The target was 8-oxo-dGTP diphosphatase from Novosphingobium, an enzyme that hydrolyzes an oxidized, mutagenic nucleotide.

Target sequence: MILPVVAVALLREDGHILMQRRPEGKQHGGLWEFPGGKIDPGEGPIEAALREMDEELGVGLEARALMPVSFAHSDEVHSDERHRVLLLLYMARAWSGDPVAREGQQFAWVAPDALPDLDMPPLDIPLVRDLLRWIGAGATQGK

The starting design was a helical minibinder of 63 residues: SPKAAAQMRGIVQTPWMIVDAPGTATEAEKRSIVGLLRQLKGQTEDQGVKALIEEYIAKVQAL

Computed backbone of the complex, before any changes:
Amino acid sequence: MILPVVAVALLREDGHILMQRRPEGKQHGGLWEFPGGKIDPGEGPIEAALREMDEELGVGLEARALMPVSFAHSDEVHSDERHRVLLLLYMARAWSGDPVAREGQQFAWVAPDALPDLDMPPLDIPLVRDLLRWIGAGATQGK
Amino acid sequence: SPKAAAQMRGIVQTPWMIVDAPGTATEAEKRSIVGLLRQLKGQTEDQGVKALIEEYIAKVQAL
């Protein structure tokens, strides 16, 4: 069974992306990841993304601000088939509120070229590559 | 259930929207997405969702 999860890359005006790090002792403790979470029963991926950004960071997003940019899923070789994950990554350039760590995590605004150097969970790694490809394609068109 | 069907439609639509964007999907990427869609098809009992997934598989293979 595939478990769907959503995540959001908040892209700041200066090009930095918000990454968060869970406390030591939690699942993936000490690793950097895109903020996000599981899709609740009865909600779609966009609704889940909006809810998670409010819950984790106090950030208000509109559905129209979300752009799908990447996805990754676990390989059957590495996991029990009952626990396979599909991680959907969206990007946003506009939101209301200043991010506040609401769940005991730390966060940082990370320059795009520093993202590959972060210690991340395996599923987040291909998402970074796709995000940088998306950003780089847009950046070459002008300012 | 109708809510579970609606949720699955949203889940399968997202990978399709990413692949349908400017045509840069390699053959390996196409095979990977088709494999994912087939697994998702096996997770639903809704015949409308199954048909939608089959439509997306055909569209990916035609890219």

The site lay mainly on the target's beta strands, which presented the nonpolar side chains of I2, P4, P68, F71, L86 and L88 alongside H73, R84 and Y90. Bordering them were a target loop from I39 to E43 and the helical residues P45 and R133. The binder covered this surface with two helices, the first contributing K3, Q7, I11, T14, P15, M17 and I18, and the second I33, L36, Q39, L40 and Q43. All structures and binding changes described here were computed, and none was measured.

The first candidate, G10->M + I18->L + I33->M + L36->N, was predicted to be severely damaging. In the starting design, binder G10 grazed target P45, binder I18 lay along target P68 to F71, and binder I33 and L36 both met target F71. The mutant could not be placed reliably on the target. Adding bulk at position 10 or a polar amide at position 36 could have disturbed the packing, but no single mutation could be blamed. The starting design remained the running best.

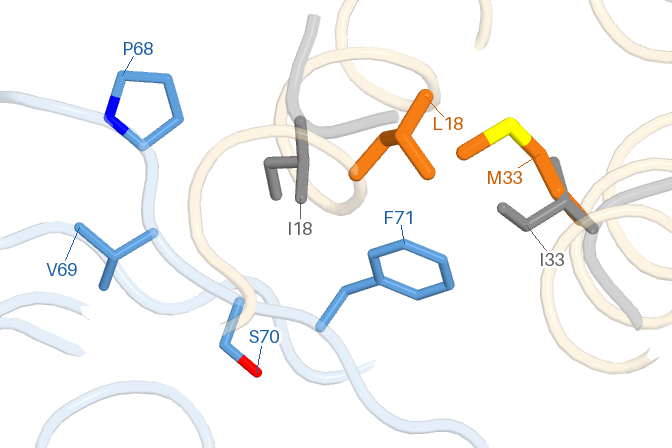
I18->L and I33->M laid onto the earlier pose near target P68, V69, S70 and F71, with old side chains gray, new ones orange and target residues blue. Only one of the repeated predictions is pictured each time, with dashes for its possible hydrogen bonds; a bond that most other predictions lack is treated as absent in the text.

With G10->A + Q39->E + A51->E + A58->S, predicted binding was stronger. The new methyl group at binder position 10 rested against target P45, and alanine also favors a helix more than glycine does. Binder E39 kept its predecessor's contact with target I2 while turning a hydrogen bond to target R84 into a salt bridge. Binder positions 51 and 58, in the third helix, made no lasting target contact, and binder K3 lost its contact with target G42. The mutations at 10 and 39 were plausible sources of the gain, though neither was isolated. All four were carried forward.

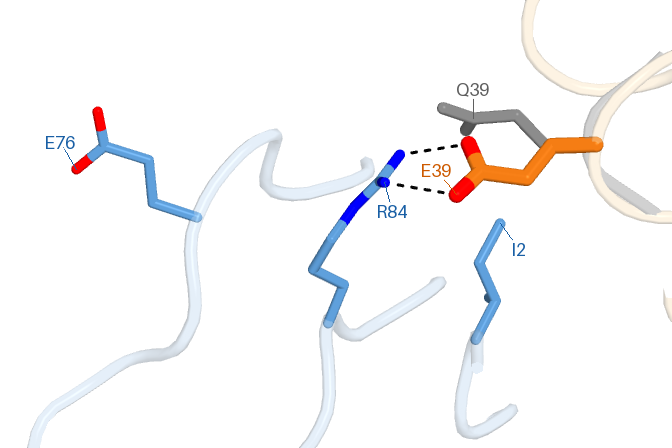
Q39->E with target I2, E76 and R84.

Q7->E + A10->Y + I11->Q + V19->A made predicted binding far weaker and left no dependable model of the complex. Binder Q7 had hydrogen-bonded to the backbone of target D40 and E43, an acidic loop where glutamate would bring a like charge and lose the amide's donor group. Binder A10, I11 and V19 had touched target P45, P4 and F71, respectively. Crowding, added polarity or lost packing at these nonpolar contacts might also have contributed.

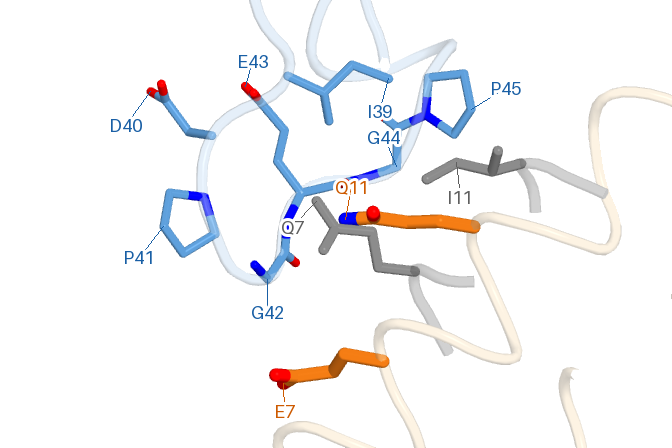
I11->Q and Q7->E laid onto the earlier pose beside target I39 through P45.

A10->V alone was predicted to be highly damaging. Alanine had fitted against target P45, whereas valine gave no credible bound arrangement. Since both glycine and alanine had been accommodated, the likely explanation was that the helix passed too close to the target to admit a branched side chain.

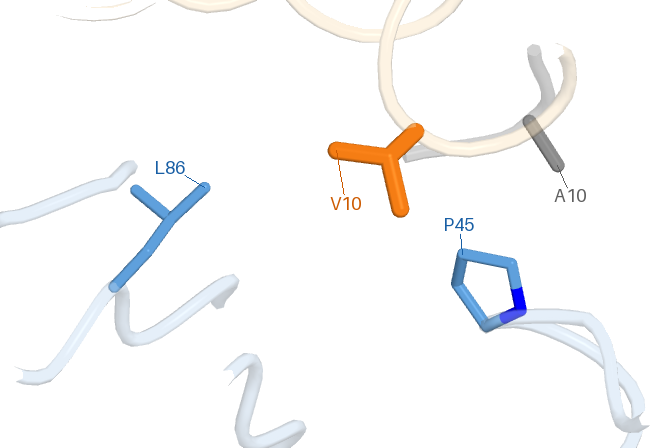
A10->V superimposed on the earlier pose, with target P45 and L86.

Predicted binding was also much weaker with I18->W. Binder I18 had contacted four consecutive target residues, P68, V69, S70 and F71, and with tryptophan there the binder had no well-defined placement. The large, rigid indole probably could not fit between helix and strand, however suitable its nonpolar character.

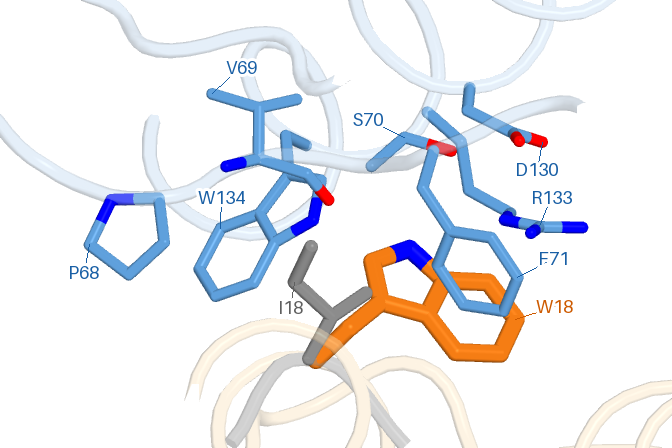
I18->W with target P68 through F71, D130, R133 and W134.

The candidate L36->A was predicted to be severely damaging, again without a reliable complex. Binder L36 had reached from the second helix to target F71, H73 and L86. A methyl group could hardly span these three, so the result suggested that the leucine was a principal anchor.

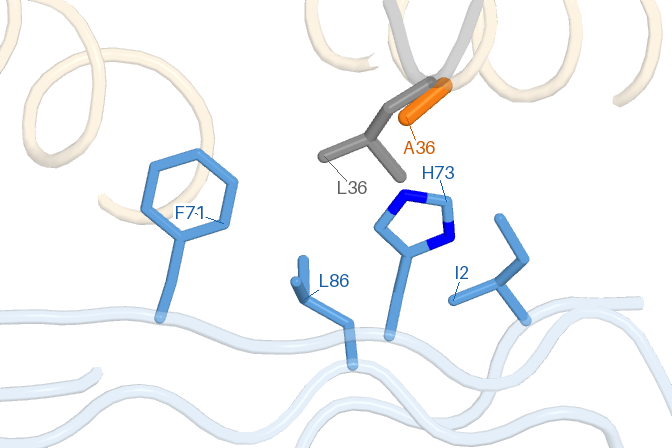
L36->A laid onto the earlier pose among target I2, F71, H73 and L86.

P22->D was predicted to be highly advantageous. The proline had made no steady contact, while the aspartate just reached target R133. Elsewhere, binder I11 gained a contact with target I39, and binder T14 stopped packing against target Y90. So light a touch did not by itself explain so large a gain, although attraction to the arginine and removal of proline's backbone constraint may both have helped. This candidate became the running best.

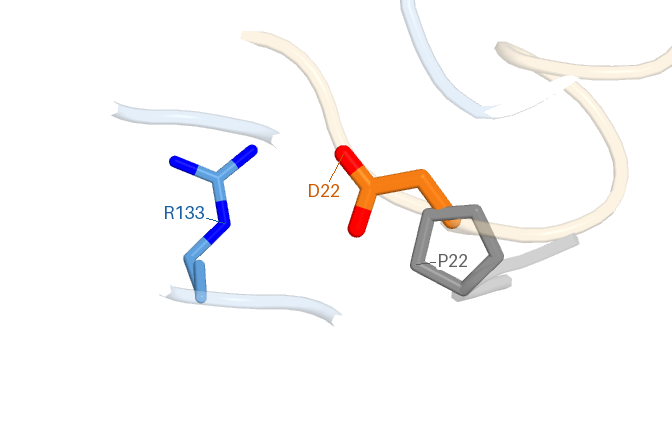
P22->D with target R133.

P15->I gave stronger predicted binding and was also carried forward. The contacts did not account for this: proline had touched target F71 and L88, and isoleucine kept only F71. Binder Q7 also lost its packing against target E43, and binder T14 its hydrogen bond to target Y90. The benefit may have arisen within the binder, since replacing a mid-helix proline restores a backbone hydrogen-bond donor. In this new running best, binder D22 was modelled in a salt bridge with target R133.

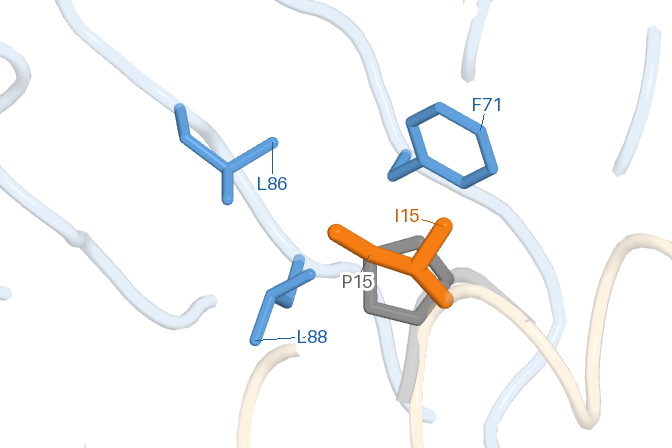
P15->I with target F71, L86 and L88.

I11->L + D22->E + E39->S + Q43->A was predicted to be tolerated, with no clear gain, so the running best stood. Binder L11 touched target P45 and L86 as well as P4, and binder E22 preserved the salt bridge to target R133. Against this, binder S39 gave up the salt bridge to target R84, and binder A43 lost both the contact with target M1 and the hydrogen bond to the backbone of target I2. Gains and losses may have cancelled, or each may have been small.

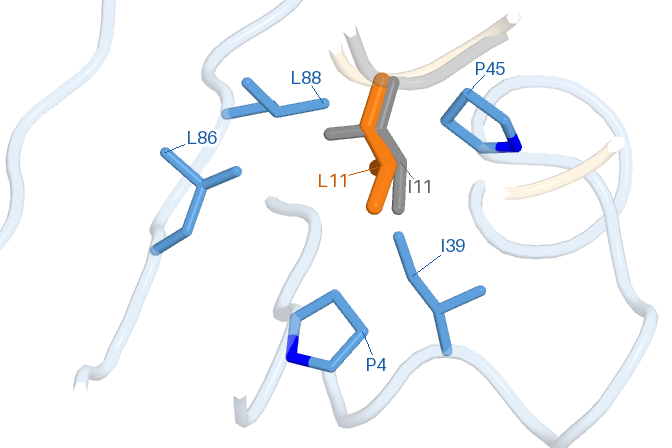
I11->L with target P4, I39, P45, L86 and L88.

For I11->L + E39->R + L40->Y + Q43->E, predicted binding was weaker. Binder L11 again reached target P45, and binder Y40 added target L86 to the existing contact with I2. Binder R39 paired with target D75 but sat close to the like charge of target R84, while binder E43 shifted its hydrogen bond from the backbone of target I2 to that of M1. The cause was not isolated, but additional contacts evidently did not ensure a better prediction.

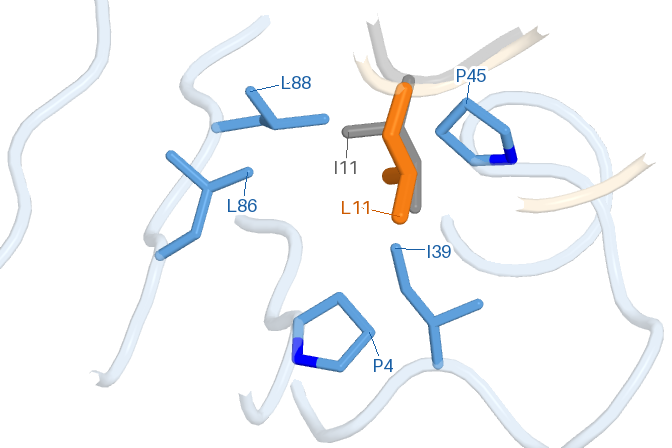
I11->L beside target P4, I39, P45, L86 and L88.

I11->M + M17->Y + I33->V + Q43->V was predicted to be very damaging, although much of the packing survived. Binder M11 still met target P4, binder V33 still met target F71, and binder Y17 touched target M67 in addition to P68. The clearest loss was at binder position 43, where valine could not hydrogen-bond to target I2 and only brushed it. An earlier, tolerated candidate had also lacked that bond, so the contacts left the size of this decline unexplained.

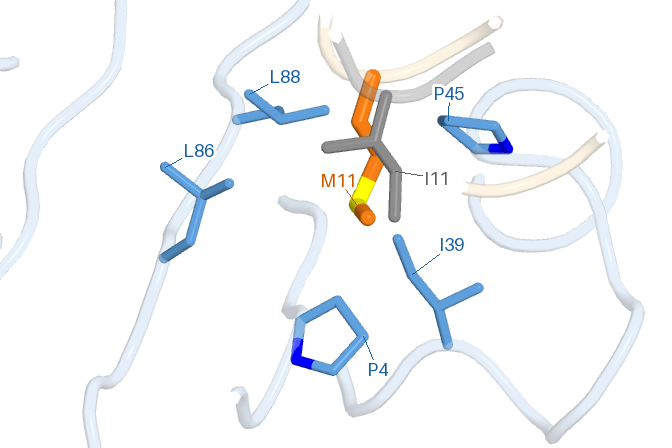
I11->M with target P4, I39, P45, L86 and L88.

T14->F left predicted binding essentially unchanged and was not kept. Where threonine had touched only target L88, the aromatic ring also reached target P68, S70 and Y90. Among other shifts, binder I33 lost contact with target F71. Position 14 appeared to have room for a large side chain, but filling it brought no net benefit.

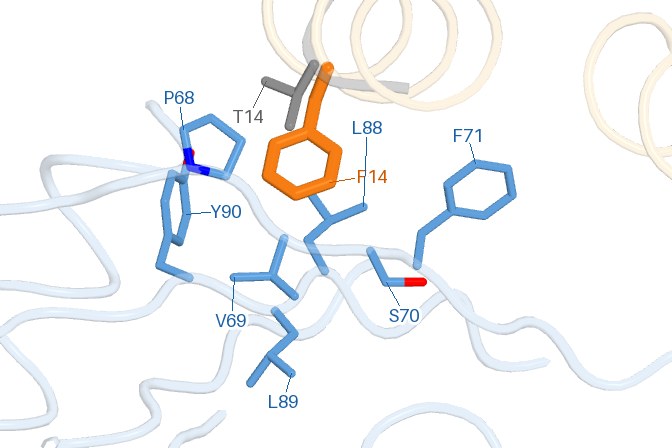
T14->F with target P68 through F71 and L88 through Y90.

M17->L was likewise predicted to be tolerated, without displacing the running best. Methionine had rested on target P68, which the shorter leucine scarcely reached, and binder I33 again parted from target F71. Neither contact therefore seemed essential.

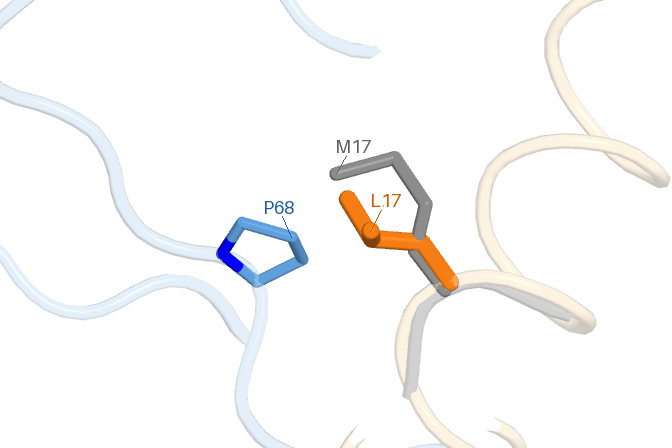
M17->L with target P68.

For P2->R + I18->V + D22->R + Q43->E, predicted binding was about the same, and the running best was retained. Binder position 2 stayed out of contact. Binder V18 kept all of isoleucine's partners, consistent with a preference for a compact, branched side chain, and binder E43 kept the hydrogen bond to target I2. Binder R22 exchanged the salt bridge with target R133 for one with target D130. Having both charges nearby may have let this part of the target accept either sign.

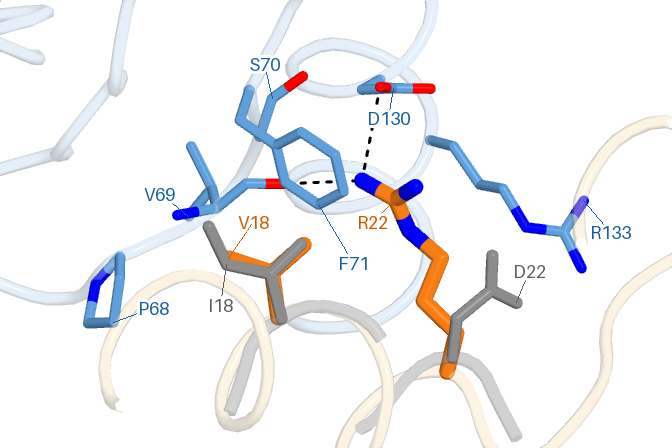
I18->V and D22->R with target P68 through F71, D130 and R133.

I11->Q + M17->Y + V19->I + E39->V gave far weaker predicted binding and no trustworthy placement. The original residues had contacted target P4, P68, F71 and I2, respectively, with binder E39 also pairing with target R84. Both candidates containing I11->Q had now lost a defined pose, which hinted that an amide suited the nonpolar surface around target P4 poorly. However, M17->Y had also appeared in two damaging candidates, and neither mutation was tested alone.

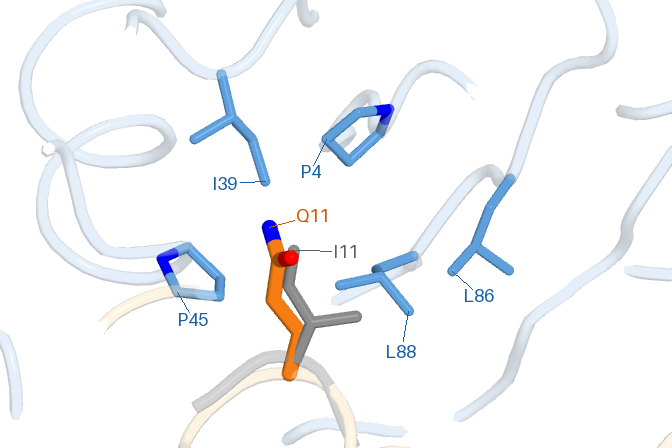
I11->Q laid onto the earlier pose near target P4, I39, P45, L86 and L88.

L36->F weakened predicted binding. Phenylalanine retained the contacts with target H73 and L86, but touched target I2 in place of F71. Nearby, binder S32 lost its hydrogen bond to target H73, and binder I33 its contact with target F71. The larger ring may have nudged the second helix out of position. Together with the alanine result, this suggested that position 36 needed a side chain of about leucine's size and shape.

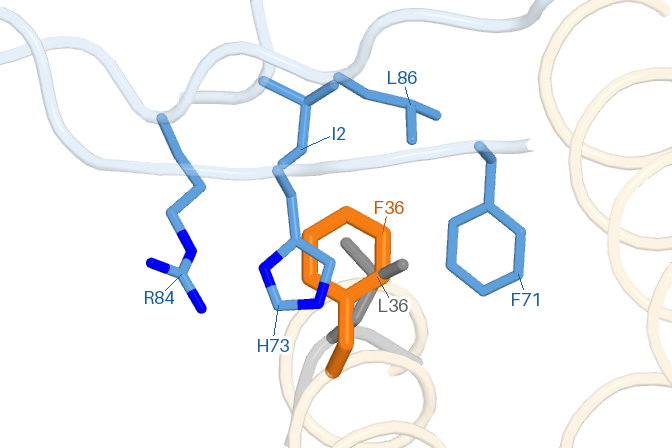
L36->F with target I2, F71, H73, R84 and L86.

On its own, E39->R was predicted to be tolerated, and it was not adopted. Arginine preserved the contact with target I2 but replaced the salt bridge to target R84 with a close approach of like charges. The lack of a clear penalty suggested that this salt bridge contributed little, perhaps because water screened the charges.

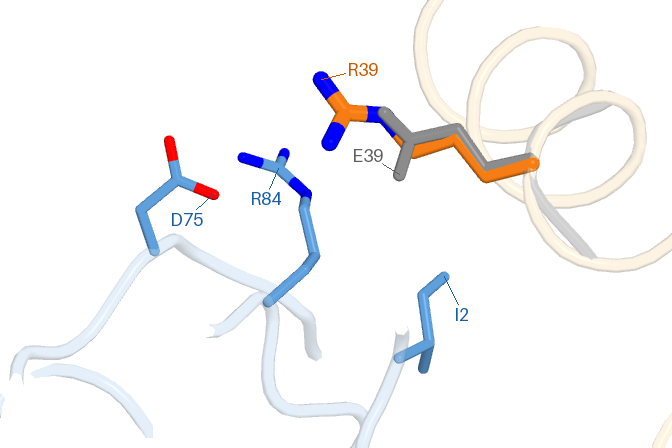
E39->R with target I2, D75 and R84.

The best design overall carried G10->A + P15->I + P22->D + Q39->E + A51->E + A58->S. Its interface was modelled with confidence, and its predicted binding was far stronger than that of the starting design.

Final sequence: SPKAAAQMRAIVQTIWMIVDADGTATEAEKRSIVGLLRELKGQTEDQGVKELIEEYISKVQAL

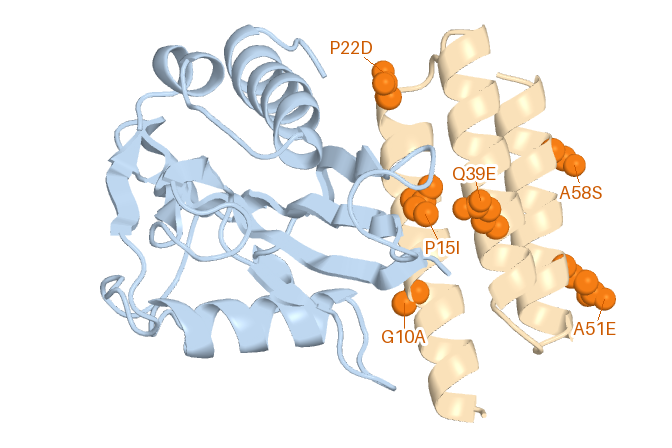
The whole final complex, with the target pale blue, the binder pale orange and the side chains that differ from the start shown as orange spheres.

Against this target, the predictions favored a closely fitted nonpolar face over the strands around target F71. The clearest preferences were for a very small residue such as alanine at binder position 10, against target P45; isoleucine or valine at 18, along target P68 to F71; and leucine at 36, among target F71, H73 and L86. Replacing the prolines at binder positions 15 and 22 was also favored, with isoleucine at 15 and aspartate at 22 near target R133, although other charged residues at 22 were tolerated in combination. Less direct evidence supported isoleucine or leucine at binder position 11, over target P4, and glutamine at 7, beside the target's acidic loop. Binder positions 14, 39 and 43 appeared more permissive. The predictions argued against adding bulk at 10 or 18, against shrinking or enlarging the leucine at 36 and, more tentatively, against glutamine at 11 or tyrosine at 17.